Interviewer: The target is a bacterial DUF2262 domain-containing protein: MKATEIKFDDNFEMGVFSEYLNKEIRLCILDDLEASVEKLTDEYKEKIAYFVNNISQWYSAVCNSIISWSKDTYKIDAHLQDIELMCIFVLFEQNADELFGLGFRVEFDVEHGCGIKIKVNDGKYDIIEVGTGDVAFC

The starting minibinder is: NEDIEIDFFGSPAKKSKDKGTYKRLFFVKKNGKWHFVTARYSKDGEPVEIKAKDEEVKEAVKERLRR

Structure prediction before any mutation:
């Protein structure tokens, strides 16, 4: 996606088609952020677009974290087919360090899902929290 | 083909800083396609706002939340 395509609606979301995942996902901005009501800079939109465009660079590590979490928490051996990315949350203010939340539907707990917090530092991805779906936006 | 199947990614509601309400997220499957739905709740557990682009999906979530 291009940074210029980033325009959150009055529900603080937009649809994004991921070629890597071959599906539409939701890109959301947290309504608690001041950024949700500000004019978004090109730099901010470029950071978001870069993260979305590079799902292939962080997706495998995230899925491995979910599989480990499922074994630790649910005592099951989850597979990639049990795991589906549904939404990406923008969790950082303009000019703050990049932080994203990832909301996953997981077959072993469809009611609560799985949430991940992931930091981006100079193109490096650091998974800092894995838990139920609320981790993605709390 | 079922018209609507509710299979949703949900979590405990998160209190909004500015509104004293709680937010919960849902995904609703309609005709094989996922729809995003946001609900806000009062502190008493009543839904005060349900946002969805598809009206049928919105009504399905409203009905589910009344149970």
């Amino acid at each position: 996606m291009k940074a210029t395509e980033i325009k959150f609606d009055d529900n603080f979301e937009m649809g994004v088609f991921s070629e890597y995942l071959n599906k539409e996902i939701r890109l959301c901005i947290l309504d608690d952020l001041e950024a949700s009501v500000e004019k978004l800079t090109d730099e901010y939109k470029e950071k978001i677009a870069y993260f979305v465009n590079n799902i292939s660079q962080w997706y495998s590590a995230v899925c491995n974290s979910i599989i480990s979490w499922s074994k630790d928490t649910y005592k099951i051996d989850a597979h990639l087919q049990d795991i589906e990315l549904m939404c990406i949350f923008v969790l950082f203010e303009q000019n703050a360090d990049e932080l994203f939340g990832l909301g996953f539907r997981v077959e072993f707990d469809v009611e609560h899902g799985c949430g991940i917090k992931i930091k981006v530092n100079d193109g490096k991805y650091d998974i800092i929290e894995v838990g139920t779906g609320d981790v993605a936006f709390c | 083909n079922e018209d609507i199947e509710i299979d949703f990614f949900g979590s405990p509601a998160k209190k909004s800083k500015d509104k004293g309400t709680y937010k919960r997220l849902f995904f609703v499957k309609k005709n094989g396609k996922w729809h995003f739905v946001t609900a806000r709740y009062s502190k008493d557990g009543e839904p005060v706002e349900i946002k969805a682009k598809d009206e049928e999906v919105k009504e399905a979530v409203k009905e589910r939340l009344r149970r």

Designer: Every structure and outcome here reflects a computed prediction, not a laboratory measurement.

Interviewer: What happens with binder edits F36L and K51R?

Designer: They come out ahead in the prediction and form the template, the design that further edits build on. Leu36 keeps target Glu13 but loses Cys28. On the next strand, where Lys51 only grazes the target, Arg51 hydrogen-bonds to its Asn11, rests against Phe12 and pairs with Asp31, plausibly supplying the gain.

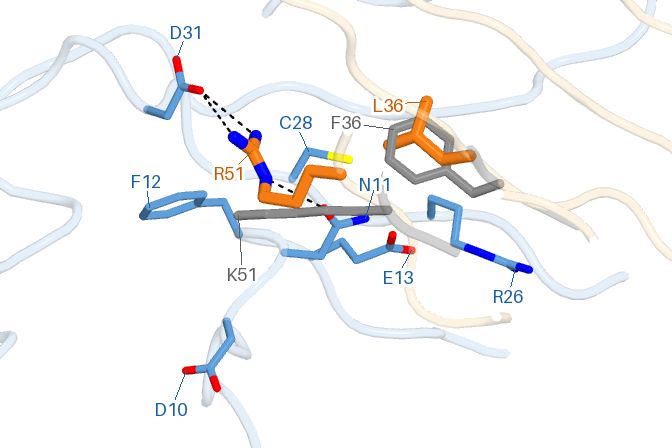
F36L and K51R near target Asn11, Glu13 and Asp31, with old side chains gray, new ones orange and target residues blue. The close-ups each come from a single predicted structure, whose polar contacts are dashed; a bond that most other predictions lack is treated as absent in the text.

Interviewer: And D7P with R51V?

Designer: That ranks lower, with no reliable binding arrangement. Valine cannot keep arginine's salt bridge, and proline may disturb the binder's first strand.

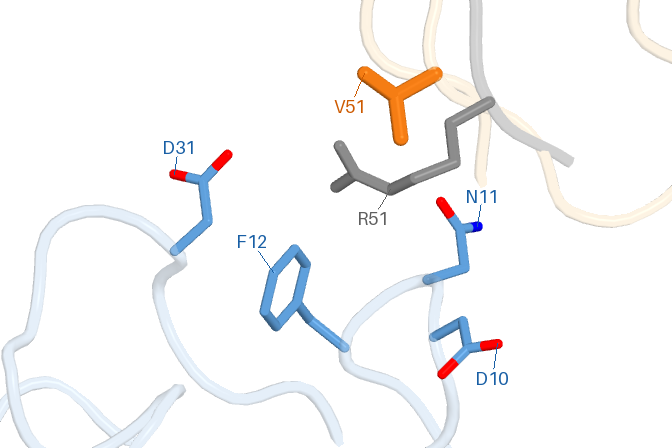
R51V near target Asn11, Phe12 and Asp31.

Interviewer: How about K23E and R40S?

Designer: The step is predicted to be damaging, and the binder's placement becomes uncertain. Both original strand residues form salt bridges with target Asp31 and Asp32. Removing one positive charge and reversing the other probably suits this acidic patch poorly.

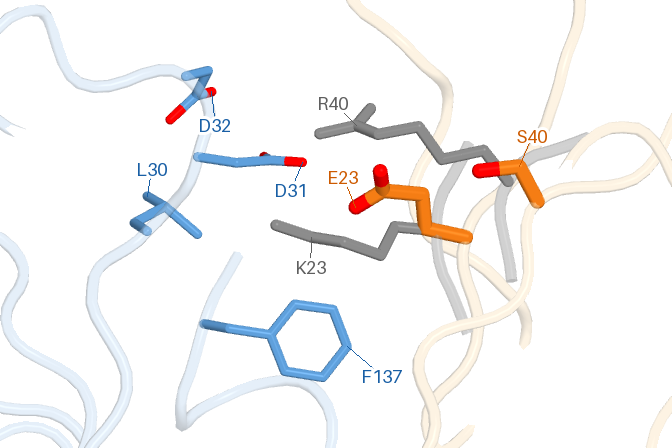
K23E and R40S near target Asp31 and Asp32.

Interviewer: What do D7E and F8P do?

Designer: These first-strand edits rank higher and join the template. The longer Glu7 makes a salt bridge to target Arg105, while Pro8 sits against target Glu111, which phenylalanine only brushes. The binder shifts, and its Phe9 gains target Cys114, Ala136 and Phe137, so some benefit may be indirect.

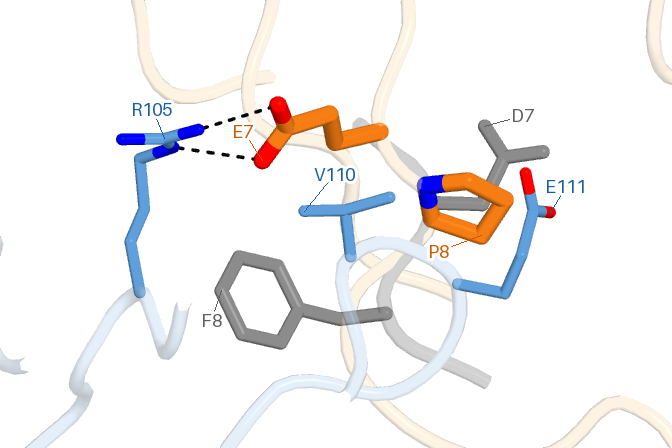
D7E and F8P near target Arg105 and Glu111, with the old binder laid onto the new pose.

Interviewer: And F9R with R64L?

Designer: They come out far behind, without a dependable pose. Arginine puts a charge where the binder's loop holds an aromatic ring against a largely nonpolar patch. Leucine also removes the binder helix's salt bridge to target Glu111, so either could contribute.

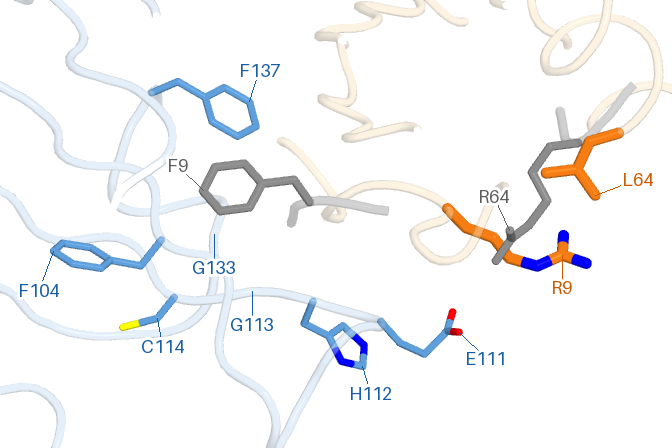
F9R and R64L near target Glu111, Gly113 and Phe137, with the variant laid onto the earlier pose.

Interviewer: What about K14A and R64Y?

Designer: They are predicted to be tolerated, ranking about level, and the template stays. Ala14 keeps little of lysine's contact with target Asp134, and Tyr64 gives up the bridge to target Glu111. That bridge looks dispensable, which points toward F9R as the previous step's problem.

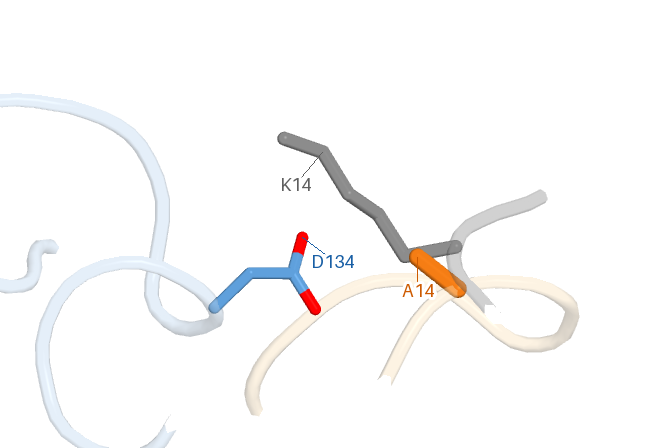
K14A near target Asp134.

Interviewer: How do F27Y and K53L fare?

Designer: They rank far lower. On the third strand, Tyr27 retains the ring's contacts and adds a hydrogen bond to target Gly103's backbone. However, loop residue Leu53 loses lysine's bridge to target Asp9, and bridges to target Asp32 disappear too. Lost charge pairing or the cost of burying a hydroxyl could outweigh the new bond.

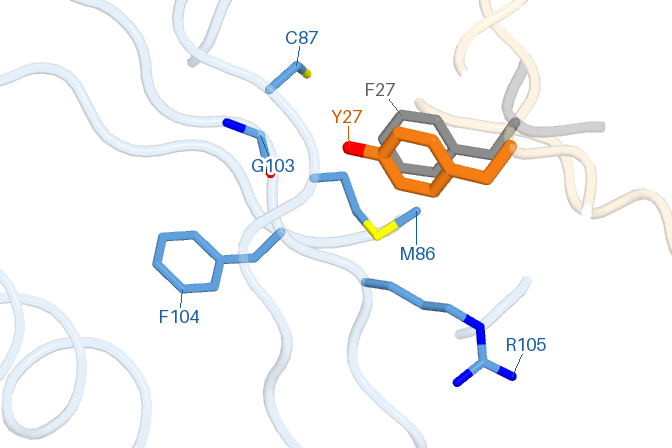
F27Y near target Met86, Gly103 and Arg105.

Interviewer: And P8Y with F27T?

Designer: The pair falls far behind, with no trustworthy placement. Threonine is probably too small to replace phenylalanine against target Met86, Cys87 and Arg105, though replacing the proline beside target Glu111 may also matter.

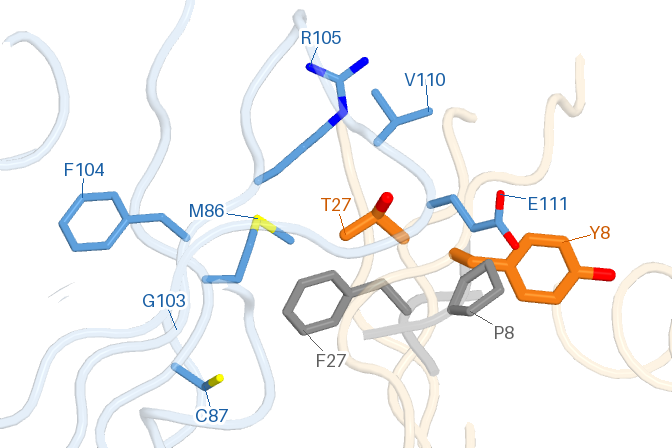
P8Y and F27T near target Met86, Arg105 and Glu111.

Interviewer: What of F27Y with R51T?

Designer: This is predicted to be very damaging. Tyr27 loses target Arg105. Thr51 makes a backbone hydrogen bond with target Asn11 but surrenders the bridge to Asp31. Both Tyr27 variants fare badly, although neither isolates that edit.

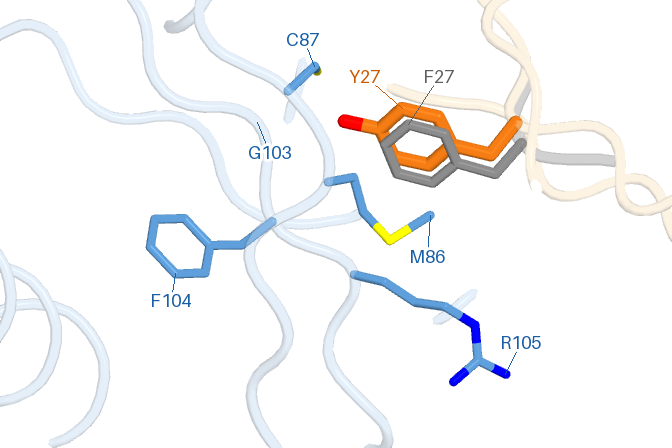
F27Y near target Met86, Cys87 and Arg105.

Interviewer: And E7F with K14I?

Designer: They come out ahead and become the template. Phe7 gives up the bridge to target Arg105 and lies against Val110 and Glu111. On the second strand, Ile14 trades target Asp134 for Asp31, Phe89 and Phe137, whose rings plausibly suit a branched hydrophobic side chain. The binder shifts, bringing its Ser11 and Pro12 into contact.

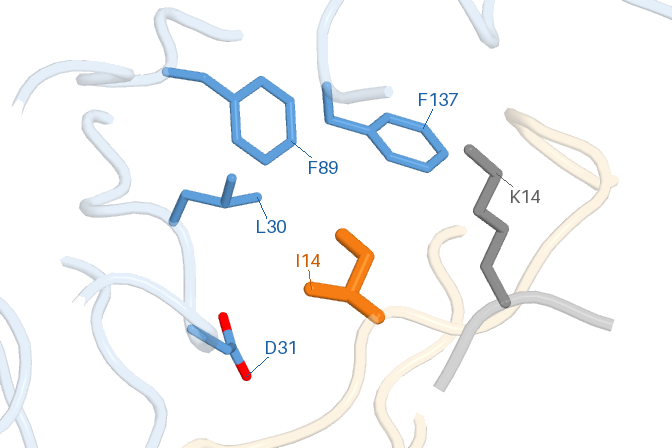
K14I near target Asp31, Phe89 and Phe137, with the old binder laid onto the new pose.

Interviewer: What follows from P12R and D18K?

Designer: These loop edits rank higher and are carried forward. Arg12 makes a backbone hydrogen bond with target Asp134, perhaps because it has the amide hydrogen that proline lacks. Lys18 touches target Val37 just as aspartate does. Elsewhere, binder Gly10 regains a backbone bond to target His112 that the previous shift removes.

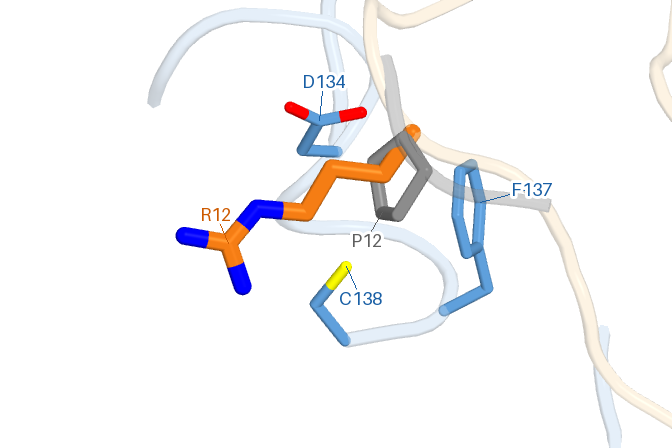
P12R near target Asp134, Phe137 and Cys138.

Interviewer: How about F9D and L36R?

Designer: The prediction puts them far behind and finds no convincing pose. Both put charge into packing sites: Phe9 lies against target Ala136 and Phe137, and Leu36 now against target Arg26, Met86 and Cys87. Burying those charges is probably costly.

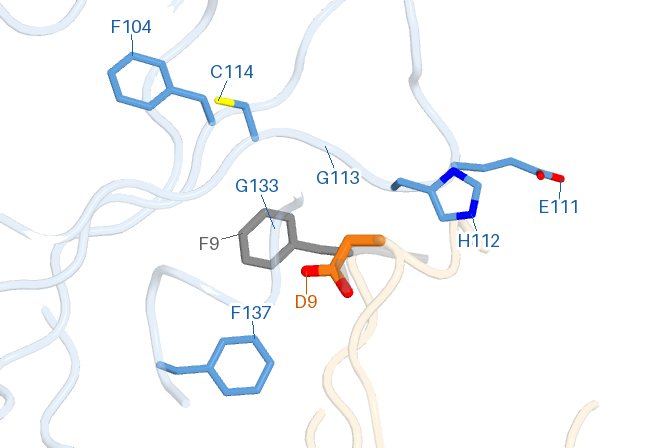
F9D near target Gly113, Gly133 and Phe137.

Interviewer: And R12P with I14A?

Designer: That ranks far lower. Pro12 loses the backbone bond to target Asp134, and Ala14 no longer reaches target Phe89 or Phe137. Earlier templates accommodate Pro12, so the missing isoleucine may matter more, though this step cannot separate them.

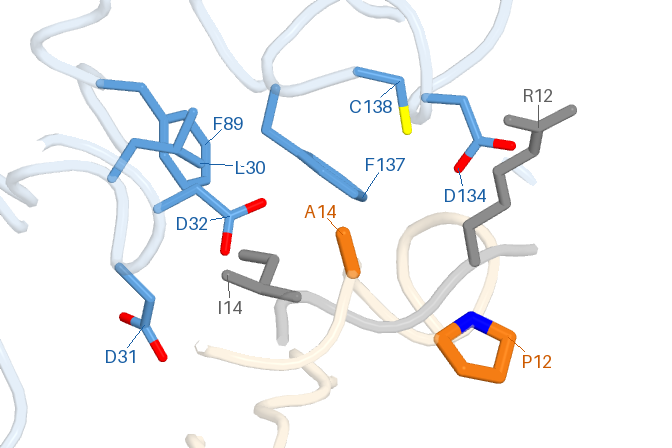
R12P and I14A near target Phe89, Asp134 and Phe137.

Interviewer: What do F7L and S16F give?

Designer: They are predicted to be strongly damaging. Leu7 still meets target Val110, and Phe16 adds target Asn11 and Phe12 to serine's contact with Asp31. Nearby binder residues Ile14, Lys17 and Lys19 lose contacts, suggesting crowding, but other bonds form, so the contacts do not clearly explain the drop.

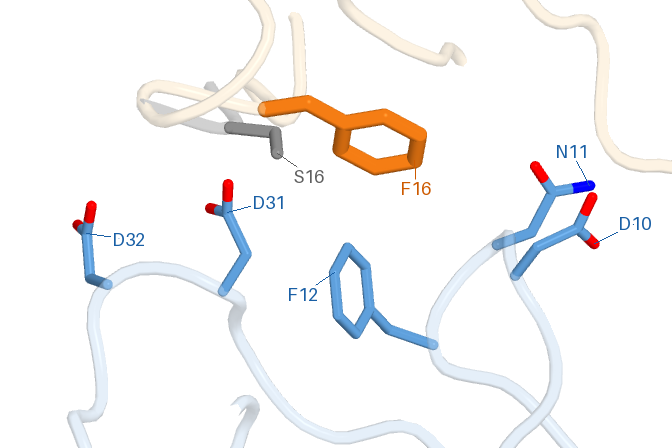
S16F near target Asn11, Phe12 and Asp31.

Interviewer: And F9W with T38K?

Designer: They come out far behind. Trp9 reaches target Phe89 and bonds to Phe104's backbone, but loses Ala136 and Phe137 as the binder shifts. Lys38 exchanges threonine's hydrogen bond to target Glu13 for one to Asn11's backbone. Either larger residue may spoil the fit.

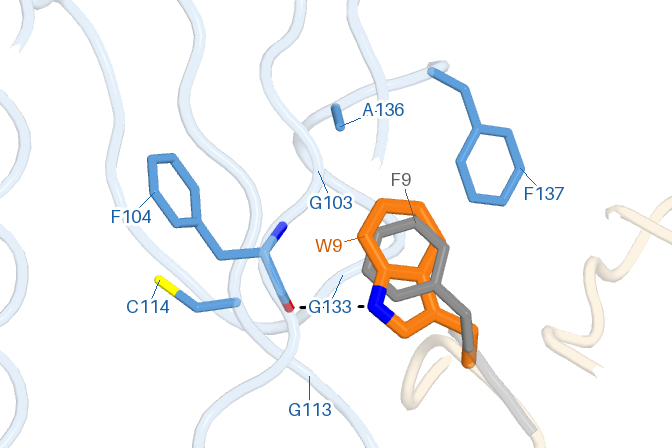
F9W near target Phe104, Ala136 and Phe137.

Interviewer: What about T38Y and R51Q?

Designer: This step ranks far lower. Tyr38 moves its hydrogen bond from target Glu13 to Asn11. Neutral Gln51 loses the salt bridges that arginine now makes with target Asp9 and Asp10, a likely cost, since every variant replacing Arg51 falls behind.

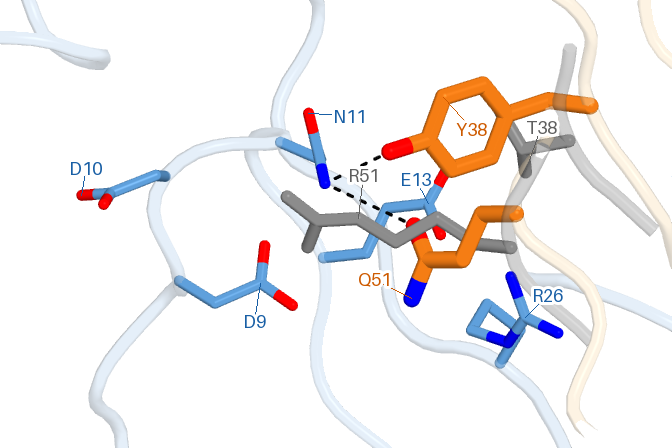
T38Y and R51Q near target Asp9, Asp10, Asn11 and Glu13.

Interviewer: Which design is best overall?

Designer: The template carrying D7F, F8P, P12R, K14I, D18K, F36L and K51R ranks far higher than the start and has a confident predicted interface: NEDIEIFPFGSRAIKSKKKGTYKRLFFVKKNGKWHLVTARYSKDGEPVEIRAKDEEVKEAVKERLRR

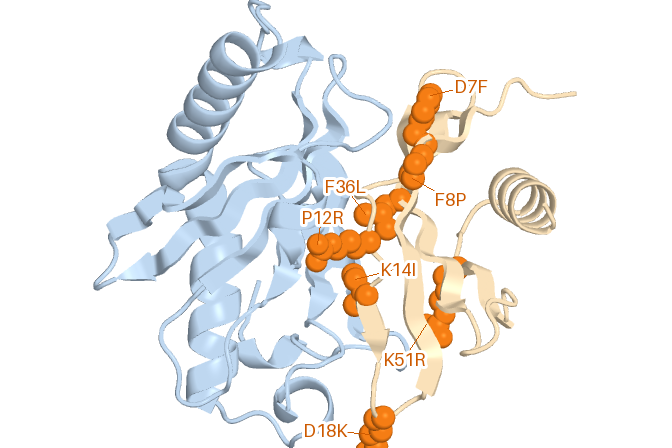
The whole final complex, with the target pale blue, the binder pale orange and side chains that differ from the start as orange spheres.

Interviewer: What does this target want from a binder?

Designer: The predictions favor hydrophobic packing bordered by positive charge, though paired edits leave individual roles inferred. Binder Phe9 covers the target's glycine-rich patch beside Phe137, binder Ile14 meets target Phe89 and Phe137, and binder Phe27 and Leu36 lie against target Met86. The binder's Lys23, Arg40 and Arg51 complement the target's Asp9, Asp10, Glu13 and Asp31. Backbone hydrogen bonds at binder positions 10 and 12 also appear helpful, as do small polar side chains at 16 and 38.

The predictions disfavor charging the packing sites, removing those basic residues, shrinking Ile14 or Phe27, and adding bulk at binder positions 9, 16, 27 or 38, even when it brings new contacts.